Side-chain swaps in a minibinder against phosphinothricin N-acetyltransferase

The target, phosphinothricin N-acetyltransferase: MKNVEIRPADIGDAEDILKIYAYYVTETAISFEYDVPTLDDFKGRMEKILEKYPYFVAVCDNRVVGYAYAGAFVGRAAYAWSAEATIYIDASEVKRGIGKMLYETLENALMEMEITNLYACIGYTETEDEYLNANSAQFHEHMGFEKCGEFHKCGYKFGRWYDMIWMEKIIGRHGNLVL

The starting binder, 94 residues long: MKRRYKFTMESSYDAPLSFDVYLHLRAVVLYVRAALKIFARLLENSDDVEKVLRRMERFLENALKRIRKLFERNGVDPDSFKFKVEEEVSEVEN

Co-folded model of the target and the binder:
């Protein structure tokens, strides 16, 4: 937590962010992607998010050590008050409280945007292996998310079937909206 | 006391505002407000204020570009909008 600063990301951060993500693509089942996206493809993904959603980086000693962003939960107008959150921490920087700092900043921004429901899509398995364990689900639980759905053996990677869970956090009140 | 601001936008030229365009613009504006609070904290704590100011400038420039692109993609004349900001006051909760 010392010397860690959270700031809005911009497209100039894409290469540093991709370096963090690439580890999770090649070495883990935390990401269900097989191939690391090209920098240009990754920039396109970032630009889509940056059109209207928060994107933050955690910076330590001028190095990006984690990132978090929101996106659409579902792309229809009735879901506009829900968002899906994504977070990744540089694998060498885990267990330093960076994830909590990123999620606190992200959630505060989303509350300012009047988002009421936050979702995380998390790879899951009952039998941990070297590619996937319960740490992400436990981290989200500590951040106040609760499991609200499970998709069984819906992803295949590293010669094994993995589950996916949805976790939910209510961050706003479901009152009458004035549109 | 906690102060909240209601943001309202409507077309001034009798063309219906697309609900999707309204929601998109609203999201960008509200996020810009949230981000400026973060930048203010960064300025307060910075050893290099000019670096923070340059990041703020890029952020705002990009937000404006995204709003203009939203209008262009949807065939919306920016001058057709009327904006209204209304203050709402509520008690602070713990």
């Amino acid at each position: 937590m010392k010397n860690v600063e959270i700031r809005p990301a911009d497209i100039g951060d894409a290469e540093d962010i991709l370096k963090i993500y690439a580890y999770y693509v090649t070495e883990t089942a935390i990401s269900f992607e097989y191939d690391v996206p090209t920098l240009d493809d990754f920039k396109g993904r970032m630009e889509k998010i940056l059109e209207k959603y928060p994107y933050f980086v955690a910076v330590c000693d001028n190095r990006v050590v984690g990132y978090a962003y929101a996106g659409a939960f579902v792309g229809r107008a009735a879901y506009a008050w829900s968002a899906e959150a994504t977070i990744y921490i540089d694998a060498s920087e885990v267990k330093r409280g960076i994830g909590k700092m990123l999620y606190e900043t992200l959630e505060n921004a989303l509350m300012e945007m009047e988002i009421t429901n936050l979702y995380a899509c998390i790879g899951y398995t009952e039998t941990e292996d070297e590619y996937l364990n319960a740490n992400s689900a436990q981290f989200h639980e500590h951040m106040g998310f609760e499991k609200c759905g499970e998709f069984h053996k819906c992803g295949y990677k590293f010669g094994r079937w993995y589950d996916m869970i949805w976790m939910e956090k209510i961050i706003g009140r479901h009152g009458n909206l004035v549109l | 006391m906690k102060r909240r601001y209601k943001f309202t936008m409507e077309s001034s030229y009798d063309a219906p505002l697309s609900f999707d365009v309204y929601l998109h613009l609203r999201a960008v504006v509200l996020y810009v407000r949230a981000a400026l609070k973060i930048f203010a904290r960064l300025l307060e704590n910075s050893d290099d204020v000019e670096k923070v100011l340059r990041r703020m400038e890029r952020f705002l420039e990009n937000a404006l570009k995204r709003i203009r692109k939203l209008f262009e993609r949807n065939g919306v004349d920016p001058d057709s909008f009327k904006f209204k900001v209304e203050e709402e006051v509520s008690e602070v909760e713990n």

Two binder helices face the site. There the target offers nonpolar surface at P8, Y53, P54, F56, A109 and M113, loop residues A77, A80 and W81, and charged side chains including E5, R7, D10, E47, E51, K52, E112 and E114. Every structure and outcome here is a computed view of the interface, with no lab measurement behind it. Each mutant is compared with the parent, meaning the best design so far, and all swaps are in the binder.

1. K37 on the first helix forms a salt bridge with target E112, and R55 on the second lies against target R7. Is the binder expected to be worse after K37H and R55Q? Prediction: No, it binds about the same, and the parent stays. Both new residues only graze those partners, so losing an attraction may offset relieving a repulsion.

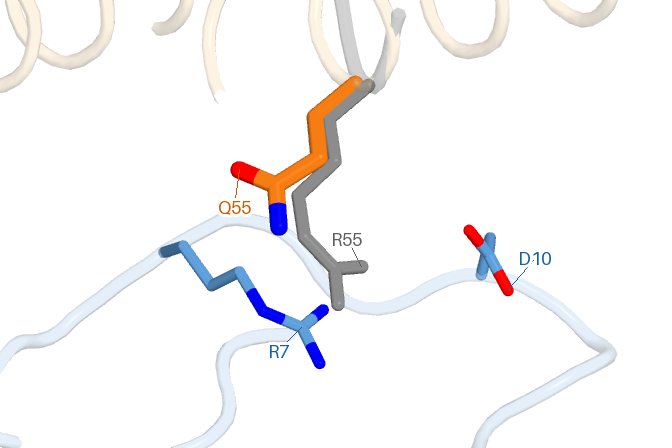
R55Q near target R7 and D10, with the old side chain gray, the new one orange and target residues blue. The close-ups each come from a single predicted structure, whose polar contacts are dashed; some don't hold up in repeat predictions, and the text doesn't count them.

2. On the first helix, R26 pairs with target E114, while R33 holds target E112 by side chain and backbone. What happens to modelled binding with R26H and R33K? Prediction: It is roughly unchanged, and neither swap is kept. H26 hydrogen-bonds to E114 and K33 hardly reaches E112, suggesting that neither salt bridge is essential.

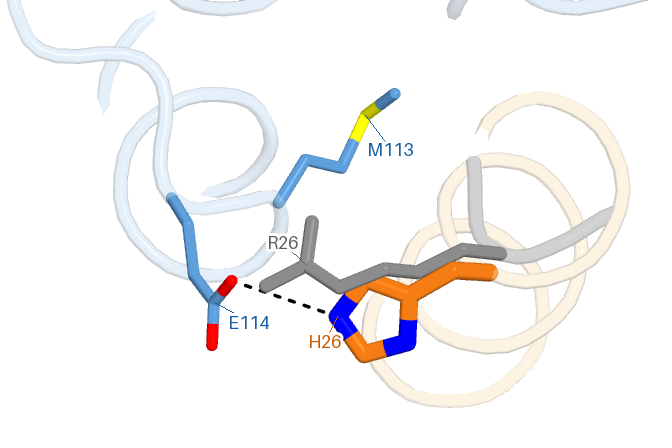
R26H beside target M113 and E114.

3. L42 on the first helix rests on target E5 and R7, and R58 on the second pairs with target D10. Does a mutant with L42R and R58N deserve priority? Prediction: No, binding falls. R42 bridges to E5 but brings positive charge near R7, and N58 lets go of D10. Either cost could be responsible.

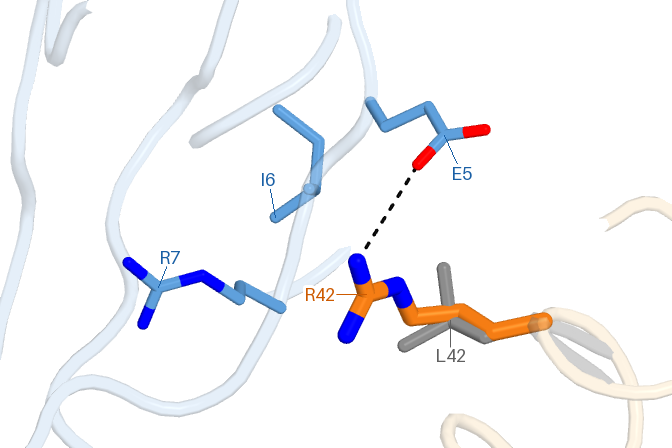
L42R with target E5, I6 and R7.

4. The first helix sets H24 against target K52 and L30 against target M113. Is predicted binding impaired by H24F and L30V? Prediction: Yes, severely. F24 touches target E51 and K52, and V30 target E112 and M113, but binder L23 leaves target A77 and W81. The larger ring or the shorter, branched valine may shift the helix.

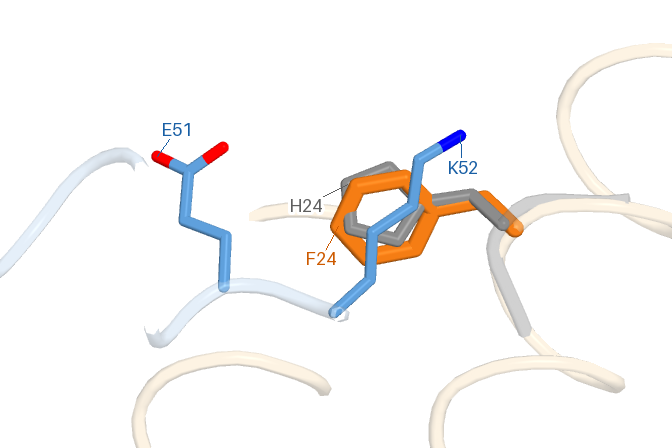
H24F next to target E51 and K52.

5. L30 sits on target M113, while R73 on the second helix just brushes target E51. What is the likely effect of L30I and R73E? Prediction: Likely a large loss in binding. I30 touches target E112 and M113, E73 has no lasting partner, and binder L23 and V28 lose contacts. Branching near the backbone may suit position 30 poorly, or an acid may be unwelcome near E51.

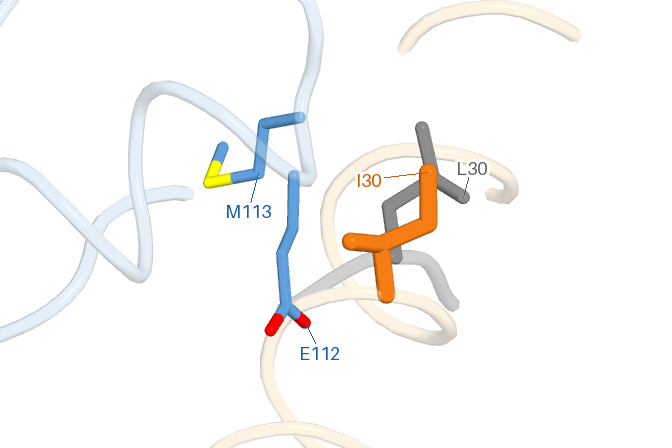
L30I alongside target E112 and M113.

6. A35 on the first helix skims target P8, and L42 lies on target E5 and R7. Is the binder expected to be worse after A35R and L42N? Prediction: Yes, far worse. The mutant cannot be placed reliably on the target, so no contacts explain the loss. Arginine may not fit where alanine sits, but that is a guess.

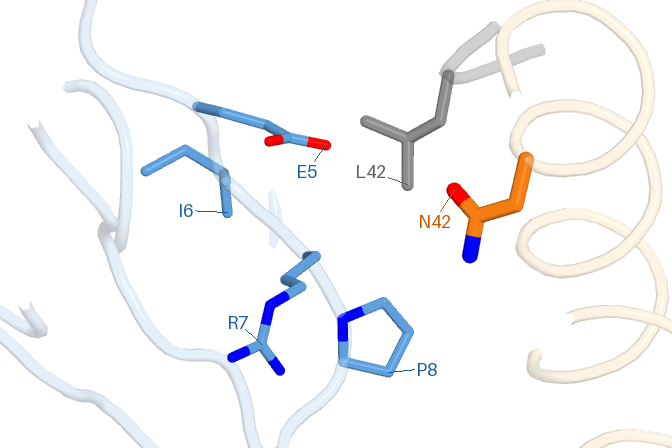
L42N with target E5, I6, R7 and P8.

7. F39 on the first helix covers target P8, and R58 forms its salt bridge with target D10. What happens to modelled binding with F39N and R58L? Prediction: It gets much weaker. N39 scarcely meets P8, L58 touches D10 without a complementary charge, and binder F19 and L23 leave target A77. Lost nonpolar cover and lost charge pairing are both plausible causes.

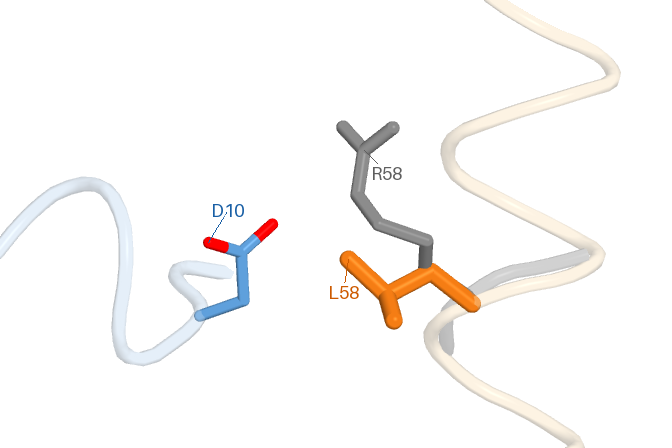
R58L and target D10.

8. A27 on the first helix touches target K52, and R55 lies near the positive target R7. Should A27L with R55D be prioritized? Prediction: There is no particular reason to, as binding is about level. L27 extends to target Y53 and M113, but D55 forms no salt bridge with R7, and binder K51 loses its hydrogen bond to target N62. Gains and losses may cancel, and the parent stays.

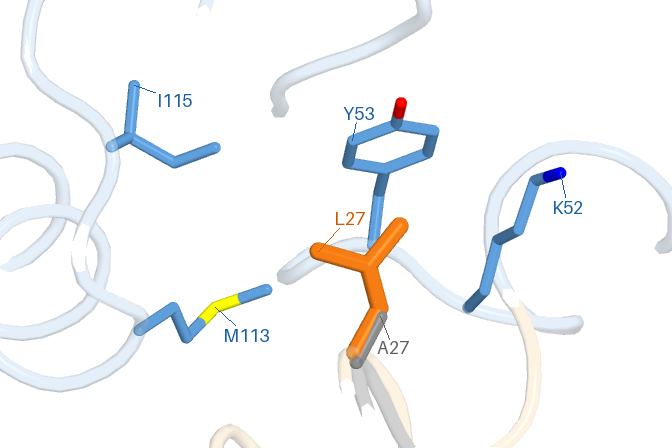
A27L among target K52, Y53, M113 and I115.

9. H24 leans on target K52. R66, on the second helix, pairs with target E47, hydrogen-bonds to the backbone of target L50 and touches target E51. Is predicted binding impaired by H24Y and R66E? Prediction: Yes, greatly. Y24 keeps K52 and hydrogen-bonds to E51, while E66 gives up E47 and L50 and puts negative charge beside E51. Repulsion is a likely contributor, though the larger ring at 24 may also matter.

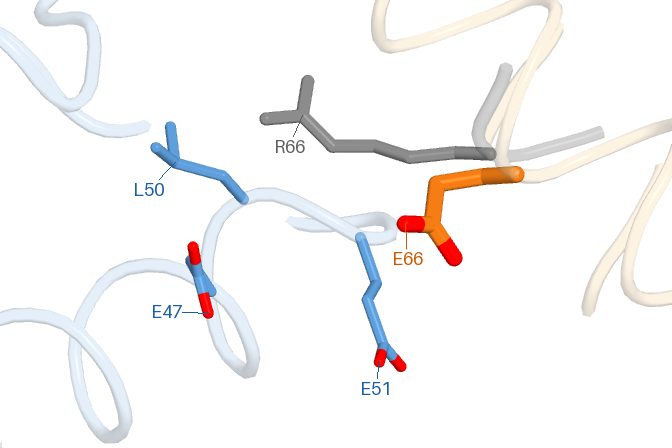
R66E near target E47, L50 and E51.

10. L53 and R54, on the binder's second helix, make no persistent contact with the target. What is the likely effect of L53K and R54K? Prediction: Likely a gain in binding, and this mutant becomes the parent. Neither lysine engages the target steadily, so the contacts leave the gain unexplained.

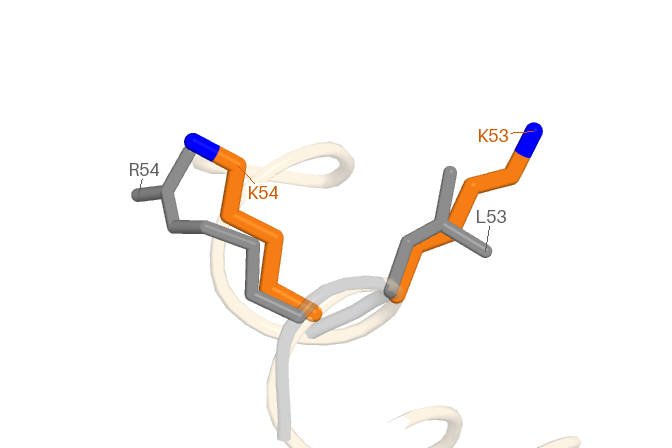
L53K and R54K, with no target residue close enough to draw.

11. R26 pairs with target E114, and A27 meets target K52. Is the binder expected to be worse than the new parent after R26Y and A27I? Prediction: Yes, much worse. Y26 hydrogen-bonds to E114 and I27 still meets K52, but binder L23 loses target W81. Since H26 and L27 are tolerated in earlier mutants, tyrosine's bulky ring or isoleucine's branching may be the difficulty.

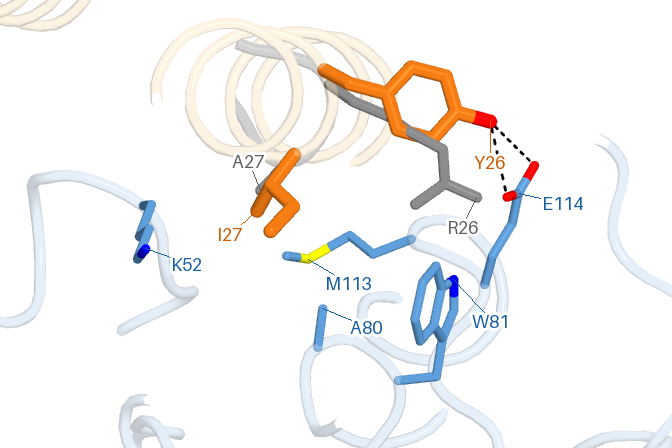
R26Y and A27I with target K52, A80, W81, M113 and E114.

12. L30 contacts target M113, and K37 pairs with target E112. What happens to modelled binding with L30A and K37E? Prediction: It gets weaker. A30 touches both target residues, but E37 disengages, and binder L23 and V28 lose packing despite new polar bonds elsewhere. Less bulk at 30 or an acid near E112 could reseat the helix.

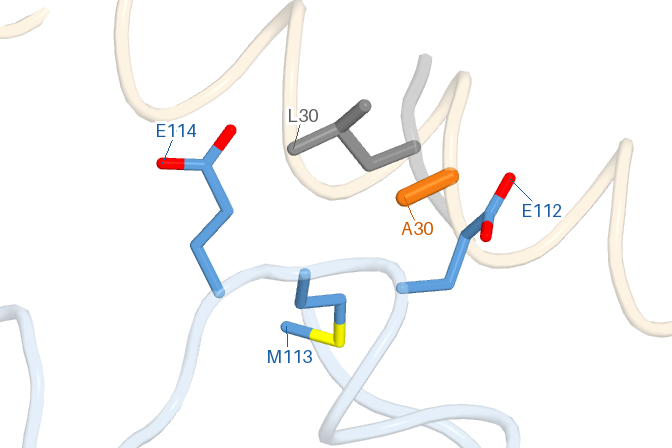
L30A beside target E112, M113 and E114.

13. On the first helix, F19 touches target A77 and L179, and L23 touches target A77, A80 and W81. Do F19Y and L23F deserve priority? Prediction: Not particularly, since binding is essentially unchanged, and the parent stays. Y19 loses its partners, while F23 reaches all four, perhaps compensating.

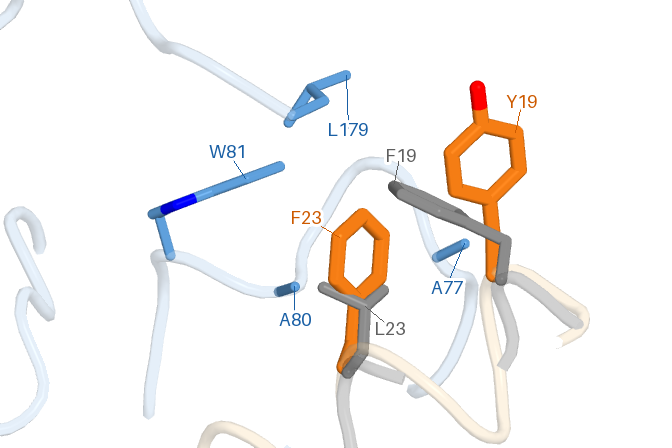
F19Y and L23F with target A77, A80, W81 and L179.

14. Y31 on the first helix nestles against target Y53, P54 and M113, and F59 on the second rests on target P8. Is predicted binding impaired by Y31E and F59L? Prediction: Yes, heavily. E31 keeps the same neighbours, and L59 almost loses P8. Placing a charge on nonpolar surface is probably costly, and the smaller leucine may add to the loss.

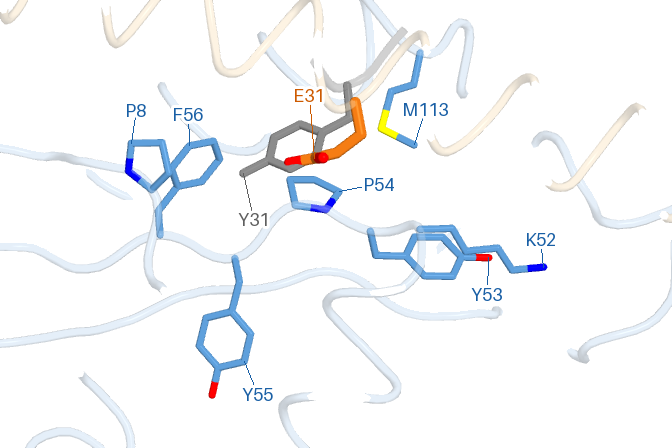
Y31E amid target P8, K52, Y53, P54, Y55, F56 and M113.

15. D20 on the first helix grazes target A77, while R66 in this parent bonds to the backbone of target L50 and touches target E51. What is the likely effect of D20E and R66L? Prediction: Likely no real change, and neither swap is kept. E20 has no stable partner, and L66 retains only E51. Position 66 seems to accept a neutral residue more readily than an acid.

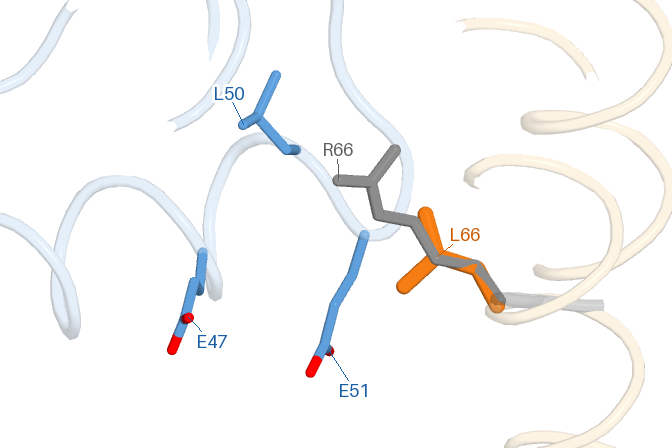
R66L near target E47, L50 and E51.

16. A34 on the first helix touches target A109 and E112, and L42 rests on target E5 and R7. Is the binder expected to be worse after A34Y and L42N? Prediction: No, it binds better and becomes the parent. Y34 adds target F56 and N108, and N42 hydrogen-bonds to E5 and the backbone of target I6. These gains may outweigh losses that include binder K37's salt bridge, though neither swap is tested alone. Because L42N also appears in mutant 6, A35R is the likelier cause of that loss.

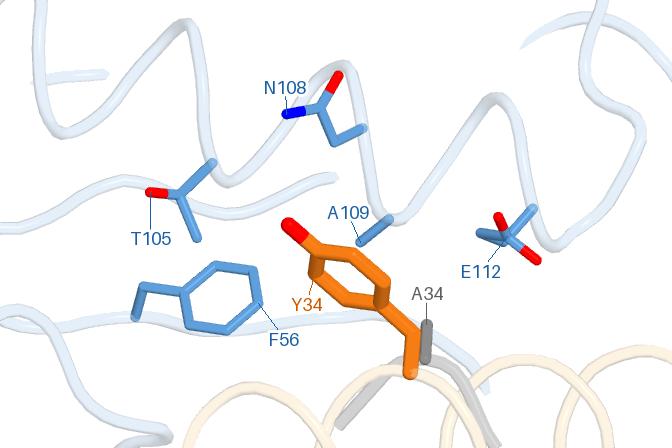
A34Y among target F56, T105, N108, A109 and E112.

The best design is mutant 16, which carries A34Y, L42N, L53K and R54K and is predicted to bind far better than the start: MKRRYKFTMESSYDAPLSFDVYLHLRAVVLYVRYALKIFARNLENSDDVEKVKKRMERFLENALKRIRKLFERNGVDPDSFKFKVEEEVSEVEN

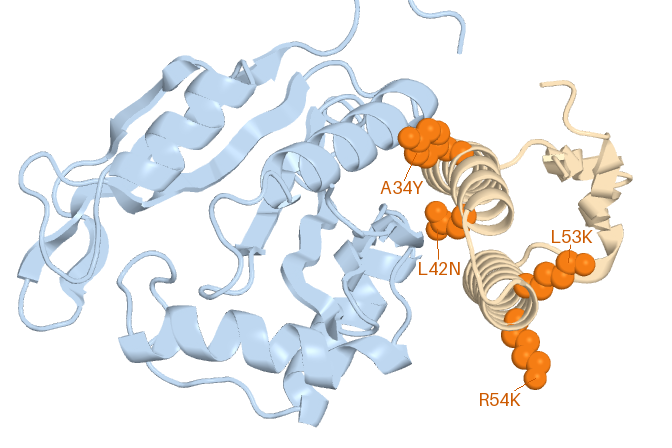
The whole final complex, with the target pale blue, the binder pale orange and the changed side chains as orange spheres.

The predictions favor a binder that covers this target's nonpolar surface: leucine at 30 on target M113, tyrosine at 31 on target P54, F56 and M113, tyrosine at 34 reaching target F56 and A109, and phenylalanines at 39 and 59 on target P8. Around that core they favor polar partners, with N42 bonding to target E5 and I6, H24 to the backbone of target E51, and R58 pairing with target D10. The binder's lysines at 53 and 54 help as a pair, for no visible reason.

Binder positions 33 and 55 appear more forgiving. Since swaps come in pairs, the cautions are inferences: the predictions disfavor acids at binder positions 31, 37, 66 and 73, smaller or beta-branched residues at 30, larger rings at 24, tyrosine at 26 together with isoleucine at 27, arginine at 35 or 42, and giving up the cover on target P8 or the salt bridge to target D10.